Scientist: The most distinctive residue of this site is a glutamate flanked by two more, an acidic patch on the ferredoxin-type protein NapF from Oceanithermus.

The target sequence, possibly one domain of the protein, is MKRRALLTRLAPKSGRRVLPPYTGAGTDFSPCLSCHGPCVTACEEETGVLARDAQGRPFLDFLRAGCTFCRACLDACPEGVLAEPGRSPLAEVWIETGACLAHQGVVCVACKQACPENAVIFEGMMRPRINEACTGCGLCVPACPVEAVAWSG

The starting 84-residue minibinder is QLIKILIKILINFLIKVLINFIEFIKKMKELKEIKKKKNLSKEEKEFIKKQAKSYILQFKVKFRITYDRFKRKIKKEIRKFLKQ

Computed backbone of the complex, before any changes:
Amino acid sequence: MKRRALLTRLAPKSGRRVLPPYTGAGTDFSPCLSCHGPCVTACEEETGVLARDAQGRPFLDFLRAGCTFCRACLDACPEGVLAEPGRSPLAEVWIETGACLAHQGVVCVACKQACPENAVIFEGMMRPRINEACTGCGLCVPACPVEAVAWSG
Amino acid sequence: QLIKILIKILINFLIKVLINFIEFIKKMKELKEIKKKKNLSKEEKEFIKKQAKSYILQFKVKFRITYDRFKRKIKKEIRKFLKQ
Repeated sequence: MKRRALLTRLAPKSGRRVLPPYTGAGTDFSPCLSCHGPCVTACEEETGVLARDAQGRPFLDFLRAGCTFCRACLDACPEGVLAEPGRSPLAEVWIETGACLAHQGVVCVACKQACPENAVIFEGMMRPRINEACTGCGLCVPACPVEAVAWSG
Repeated sequence: QLIKILIKILINFLIKVLINFIEFIKKMKELKEIKKKKNLSKEEKEFIKKQAKSYILQFKVKFRITYDRFKRKIKKEIRKFLKQ
């Protein structure tokens, strides 16, 4: 099985894009249209979770990375689009039980091991569920060996 | 000193990979011991194969994530040095 084919096949059909952590309800992304994206460049030196759309607007893509709340994107933004305070949760995150190895009876704790907030709780020892402690950081998404973790902004 | 920082980052990466590999080997040895048991059904043998494939996938993912983080830490320290 080719790695690129696996990643392409499992590209999420998640809902809305996840906005960066240092944004709010009234954030105006219009300055990003003419910006060269130092926020993404700074994030590449940390996790690489931040990407830009065709209009230059930053968003989080959990396919290969999650957010550690490191502030690199905030510190690099020259336009003041990214600003404190940060927000949490960044996204809704859930486990697709039909794809999850643990729900199928295979021993797997990858999502629990990846979660810094201990938000992954095992019901009946083999059924992981994400609880309300989740910050929406997405670190569990790329950790799943079968891409059973979904998300939406 | 940049060189000392880079060596520390490399050592930490190698330790993390070794720990993850040892954990992977322990899990595979446990499966091998289960496979030696008498009277395993065809279904039980297929489950052991599925579990082994899962452990291999889990190790591959952990290595990719660890290696990606290592590369980014190296790049970050070099950039910091060049900015001085």

How does it sit?

Colleague: Its second helix runs from the target's Glu44, Glu45 and Glu46 to nonpolar loop residues, including Val106, Val107 and Pro145. Every structure and outcome here is a computer prediction, with no lab measurement behind it. Edits are always in the binder, and each mutant is compared with the parent sequence, the best design so far.

Scientist: Take R72K+R79K. Arg72 hydrogen-bonds to the target backbone at Glu44 and Thr47 and rests against Thr47, while Arg79 packs and forms a salt bridge with Glu45.

Colleague: This is predicted to weaken binding sharply, leaving no reliable pose. Charge is conserved, so arginine's reach or its forked hydrogen-bonding tip may matter at one or both positions.

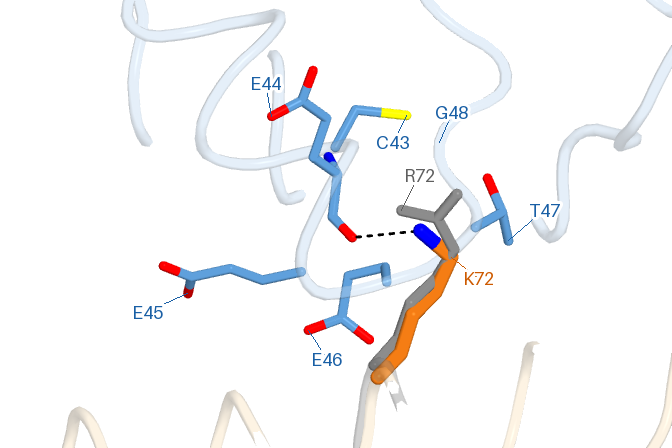
R72K near target Glu44 and Thr47, with the old side chain gray, the new one orange and target residues blue. Throughout, dashed lines are the polar contacts of just the one model drawn; the discussion ignores those that don't recur across predictions.

Scientist: And K50E+R64K+R72E+R79Y? Besides those arginines, Lys50 leans on target Val106, and binder Arg64 hydrogen-bonds to the Pro142 backbone, near the target's own Arg64.

Colleague: The modelled interface deteriorates badly, and the placement becomes uncertain. Glu72 would bring negative charge to an acidic patch, though four edits share the blame.

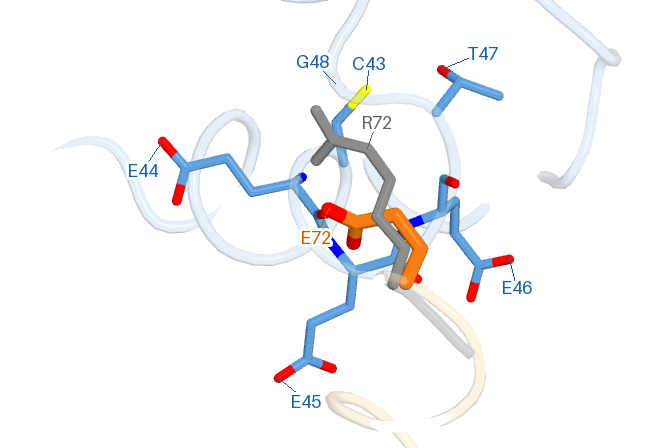
R72E, overlaid on the earlier pose, near target Glu44 and Thr47.

Scientist: What about Q58V+K75R? Gln58 packs against target Pro145, and Lys75 has no lasting contact.

Colleague: It underperforms heavily in silico, without a dependable pose. Valine might fit poorly against Pro145, but the contacts don't settle the cause.

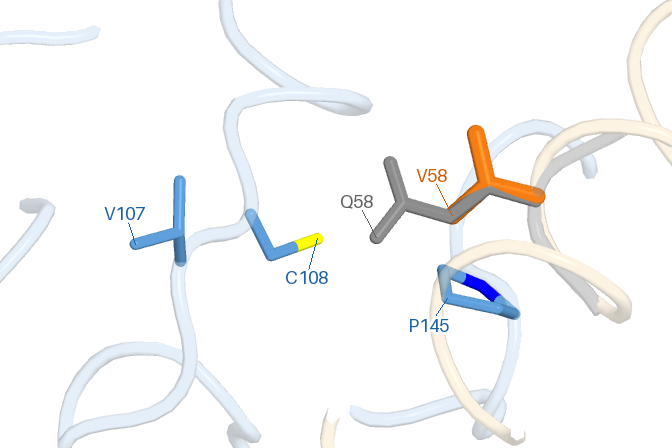
Q58V, overlaid on the earlier pose, near target Cys108 and Pro145.

Scientist: K50S+R69V changes the lysine on target Val106 and an arginine with no steady partner.

Colleague: Predicted binding weakens greatly, and no clear arrangement emerges. Serine may be too short to cover Val106, although losing Arg69 could matter too.

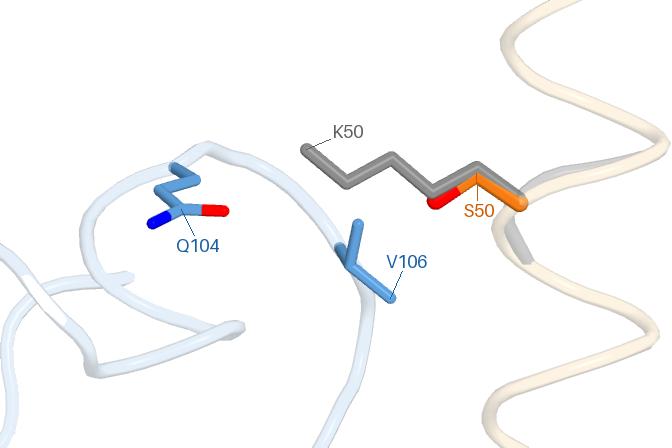
K50S, overlaid on the earlier pose, near target Gln104 and Val106.

Scientist: How about V61T+K75R? Val61 sits against target Ala143 and Pro145, while Lys75 is unengaged.

Colleague: The modelled interface improves, and this becomes the parent sequence. Thr61 keeps the Ala143 contact, Arg75 finds no steady partner, and Gln58 gains a hydrogen bond to the target's Val107 backbone. Threonine is valine's size but more polar, which may allow a small shift. Since K75R is tolerated here, Q58V looks the likelier culprit earlier.

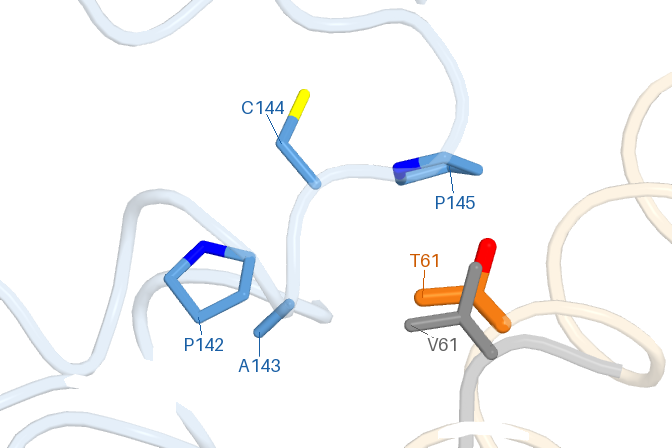
V61T near target Ala143 and Pro145.

Scientist: Then I15T+S54A. Ile15, in the first helix, has no regular target contact, and Ser54 grazes target Leu101, Val106 and Val107.

Colleague: This mutant outperforms in silico, so both edits carry forward. Ala54 brushes Leu101 and Val106, and Thr15 stays clear. Alanine favors helices and suits nonpolar neighbors, but the contacts change too little to explain the gain.

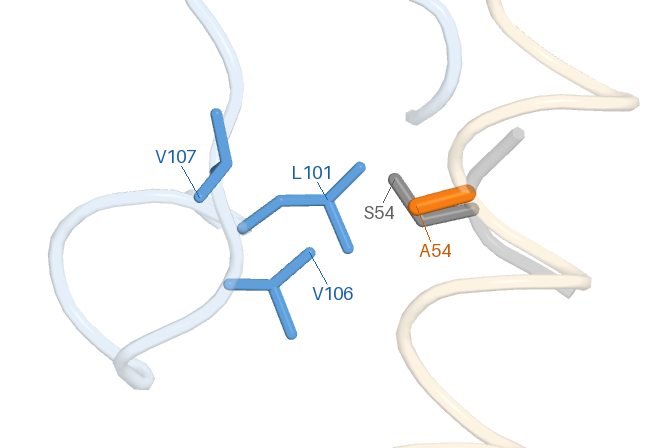
S54A near target Leu101, Val106 and Val107.

Scientist: T61L+R75Y? Thr61 packs on target Ala143, and Arg75 now just skims Glu44.

Colleague: It is predicted to weaken binding severely, with no trustworthy pose. Leucine may crowd a spot that takes valine or threonine, and tyrosine removes a positive charge near the glutamates.

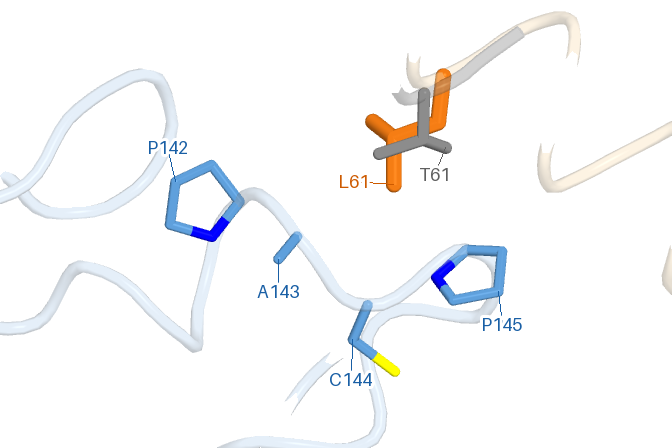
T61L near target Ala143 and Pro145.

Scientist: Consider L57K+R72N. Leu57 lightly touches target Pro145 and Val146. Arg72 keeps its earlier contacts and here also forms a salt bridge with Glu44.

Colleague: The modelled interface deteriorates steeply and has no settled geometry. Asparagine is probably too short to replace Arg72, and Lys57 would put charge beside nonpolar residues.

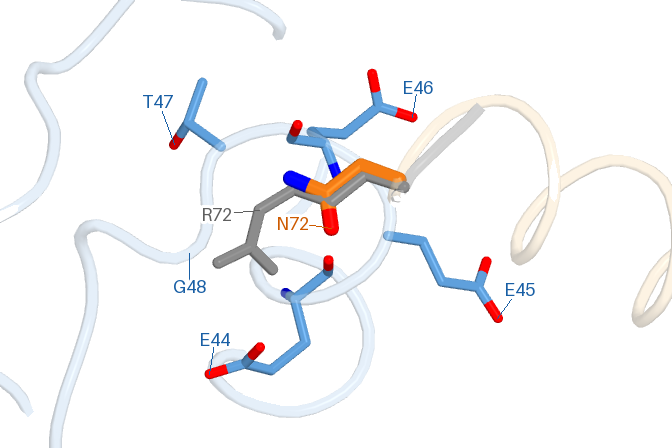
R72N, overlaid on the earlier pose, near target Glu44 and Thr47.

Scientist: What of R72E+K76P? Arg72 holds target Glu44 and Thr47, while Lys76 lies against Glu45 and forms a salt bridge with Glu46.

Colleague: It underperforms by a wide margin in silico, with no credible docking. Both salt bridges would go, glutamate likely repels the patch, and proline tends to break helices.

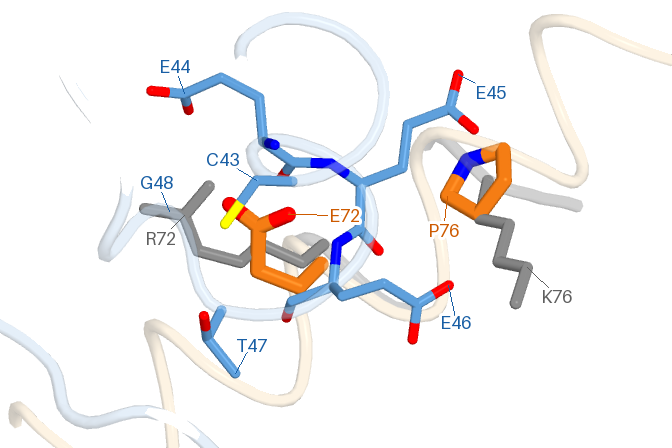
R72E+K76P, overlaid on the earlier pose, near target Glu44, Glu45 and Glu46.

Scientist: Try R64M+R72K+R75D+K76R. Binder Arg64 touches target Pro142 and Arg64, and the other three face the glutamates, Arg75 only marginally.

Colleague: Expected binding is far weaker, and the pose is unresolved. Methionine would remove a like-charge pairing but also a backbone hydrogen bond, while Asp75 adds acid near acid. No single cause stands out.

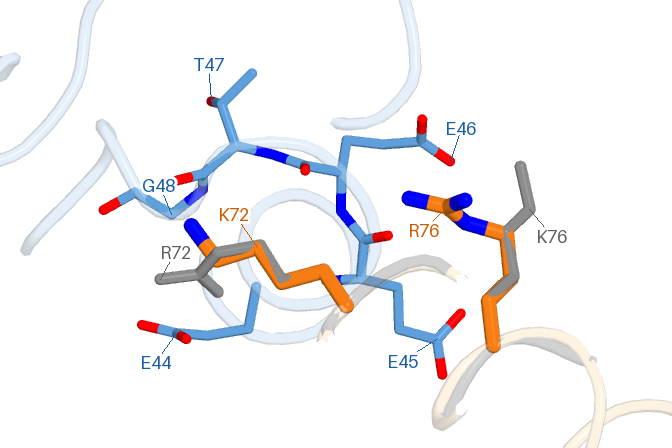
R72K+K76R, overlaid on the earlier pose, near target Glu44, Glu46 and Thr47.

Scientist: And I25Q+K53I+A54S+T61V? Ile25 and Lys53 lack steady contacts, Ala54 brushes target Leu101 and Val106, and Thr61 meets Ala143.

Colleague: The modelled interface holds about level, so the parent sequence stays. Ser54 also grazes Val107 and Cys108, and Val61 still meets Ala143. Reverting both suggests that either small residue can serve at each position, unless the other edits compensate.

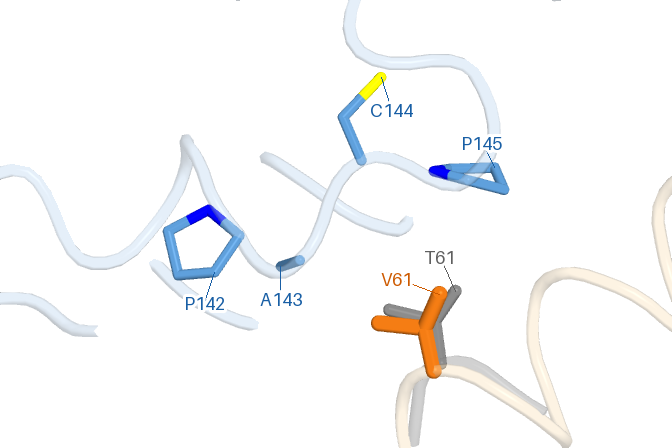
T61V near target Ala143 and Pro145.

Scientist: Q51L+R69K? Gln51 packs against target Val107 and hydrogen-bonds to its backbone. Arg69 has no stable partner.

Colleague: This is predicted to weaken binding markedly, and the binder finds no convincing position. Leucine cannot make that hydrogen bond, a plausible cause, though Arg69 changes too.

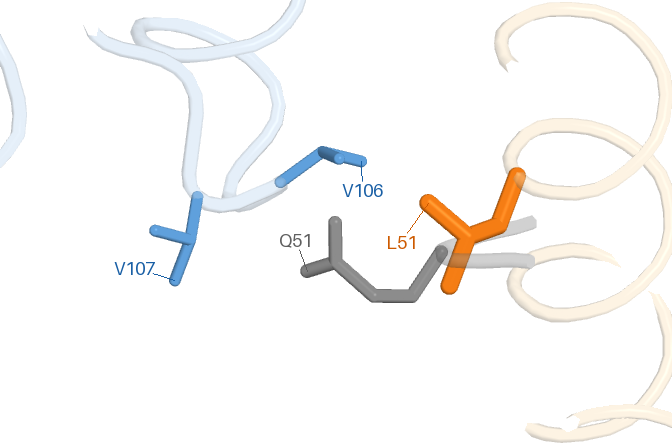
Q51L near target Val106 and Val107.

Scientist: Now K50R+A54E+R64M+R72Q. Lys50 and Ala54 adjoin target Val106, and binder Arg64 and Arg72 bond to the backbone at Pro142, Glu44 and Thr47.

Colleague: In silico it underperforms drastically, lacking a firm pose. Gln72 would lose the positive charge, and Glu54 would push a charged group toward nonpolar residues. Either could contribute.

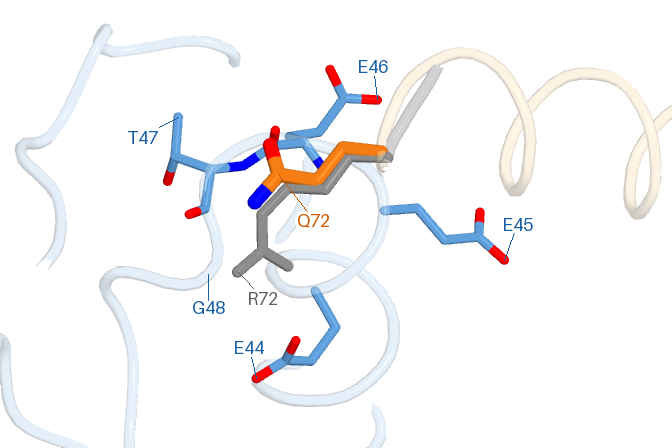
R72Q, overlaid on the earlier pose, near target Glu44 and Thr47.

Scientist: How does K49R+Q58I+K60L+Y67F fare? Only Gln58 has steady contacts, bonding to the target's Val107 backbone and packing on Cys108 and Pro145.

Colleague: It is predicted to strengthen binding and becomes the parent sequence. Ile58 gives up the hydrogen bond but still packs on Cys108 and Pro145, and the other three remain unengaged. A nonpolar side chain longer than valine may fill that spot well, but the credit belongs to the set.

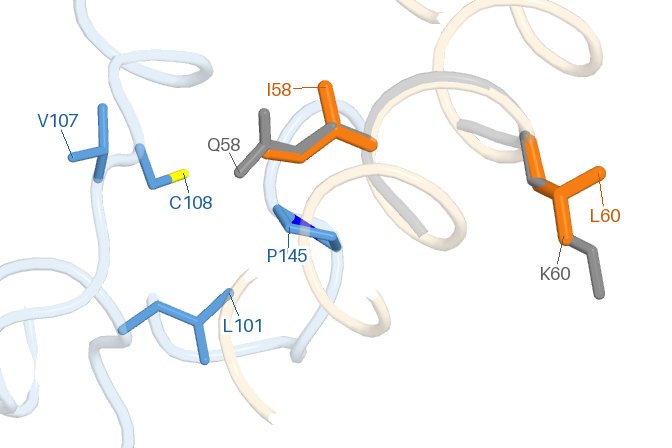
Q58I+K60L near target Val107, Cys108 and Pro145.

Scientist: I19T+N20D alters two first-helix residues with no steady target contact.

Colleague: Predicted binding is essentially unchanged, and the edits aren't kept. Neither new residue engages the target, which probably explains it.

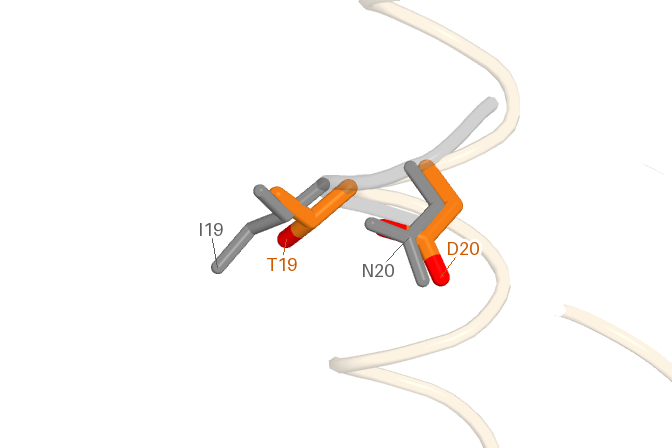
I19T+N20D, with no target residue close enough to draw.

Scientist: N12D+K29Q? Asn12 and Lys29 also lie off the interface in that helix.

Colleague: It performs about equally in silico, so the parent sequence stands. Neither gains a contact, suggesting that a little less positive charge is tolerable there.

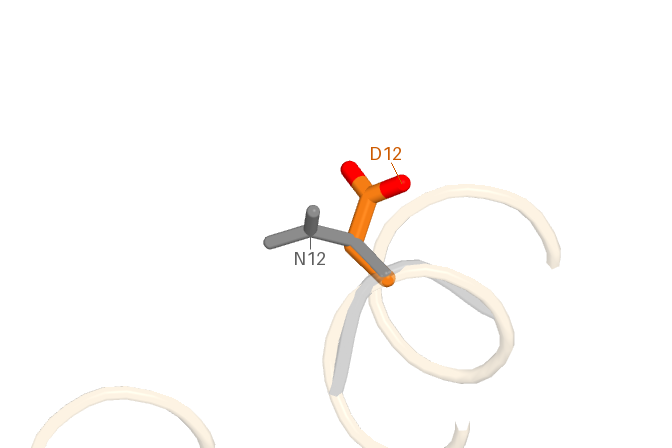
N12D, with no target residue in range.

Scientist: And I19K+N20D, at the noncontacting Ile19 and Asn20?

Colleague: The modelled interface is much the same, and nothing carries forward. Both stay clear of the target, so position 19 seems to accept nonpolar, polar or charged residues.

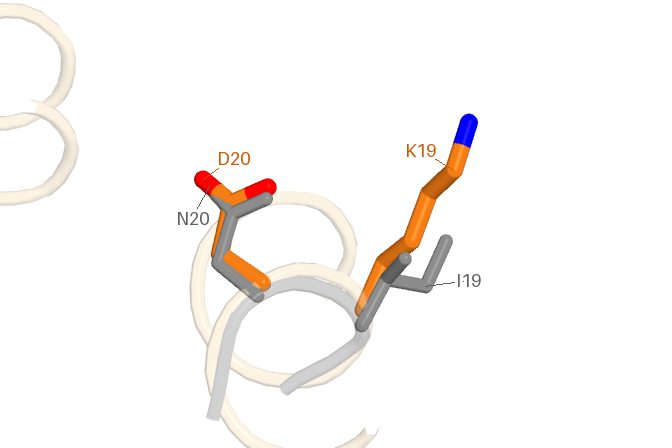
I19K+N20D, with no target residue nearby.

Scientist: Take L57D+R64I+R72K+R79K. Leu57 skims target Pro145 and Val146, binder Arg64 and Arg72 make their backbone bonds, and Arg79 pairs with Glu45.

Colleague: The modelled interface deteriorates dramatically, with no well-defined pose. This repeats the earlier lysine pair, which may be enough, and also removes the side chain that bonds to Pro142.

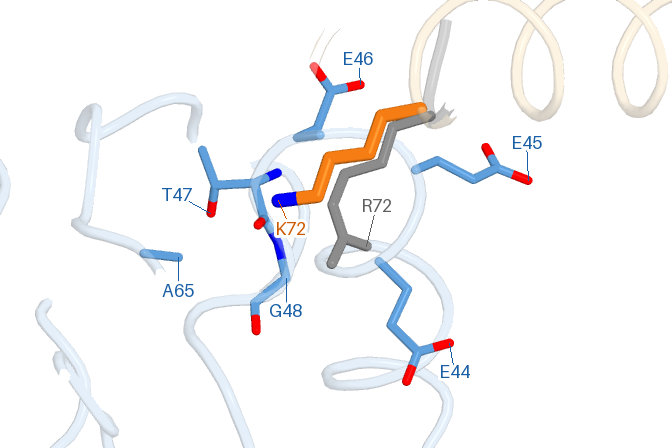
R72K, overlaid on the earlier pose, near target Glu44 and Thr47.

Scientist: What about F47K+I58N+I65M+R79T? Phe47 grazes target Gly105 and Val106, Ile58 packs on Cys108 and Pro145, Ile65 on Ala143, and Arg79 pairs with Glu45.

Colleague: Predicted binding hardly moves, so the parent sequence remains. Lys47 hydrogen-bonds to the Gly105 backbone, Asn58 keeps Pro145, Met65 keeps Ala143, and Thr79 only brushes Glu45. The new bond may offset the losses. The Arg79 salt bridge appears dispensable here, which points toward Arg72 in the lysine pair.

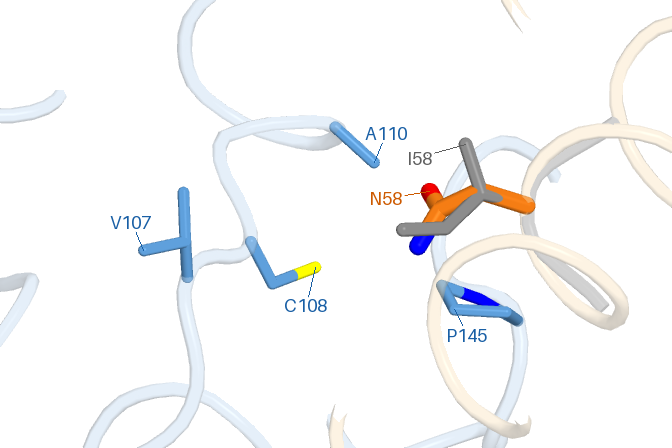
I58N near target Cys108 and Pro145.

Scientist: Which design is best overall?

Colleague: The one carrying I15T+K49R+S54A+Q58I+K60L+V61T+Y67F+K75R. It far outperforms the start in silico, with a confidently modelled interface.

Its sequence is QLIKILIKILINFLTKVLINFIEFIKKMKELKEIKKKKNLSKEEKEFIRKQAKAYILIFLTKFRITFDRFKRKIRKEIRKFLKQ

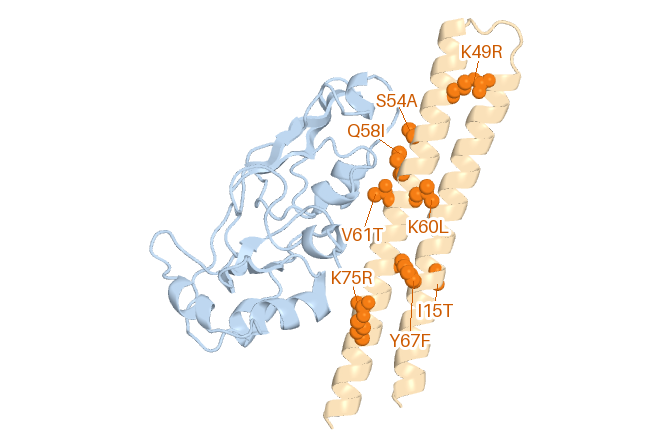
The final complex, with the target pale blue, the binder pale orange and side chains that differ from the start as orange spheres.

Scientist: So what does this target want?

Colleague: The predictions favor a helix with basic residues at the acidic patch and close packing along the loops. Binder Arg72 bonds to the target backbone at Glu44 and Thr47, and every mutant replacing it fares far worse, though none changes it alone. Lys76 pairs with Glu46, and the more negotiable Arg79 with Glu45.

Along the loops, they favor hydrogen-bond donors: Gln51 for the target's Val107 backbone, Lys62 for Gln113, and binder Arg64 for the Pro142 backbone despite the nearby like charge. Position 54 suits alanine or serine. Position 58 suits isoleucine against Cys108 and Pro145, with glutamine or asparagine also workable. Against Ala143, position 61 takes threonine or valine, and position 65 isoleucine or methionine.

With the caution that these edits come in combinations, the predictions argue against acids facing the glutamates, proline in the binding helix, charges at 54 or 57, serine at 50, valine at 58 and extra bulk at 61. The first-helix positions tried leave the most freedom.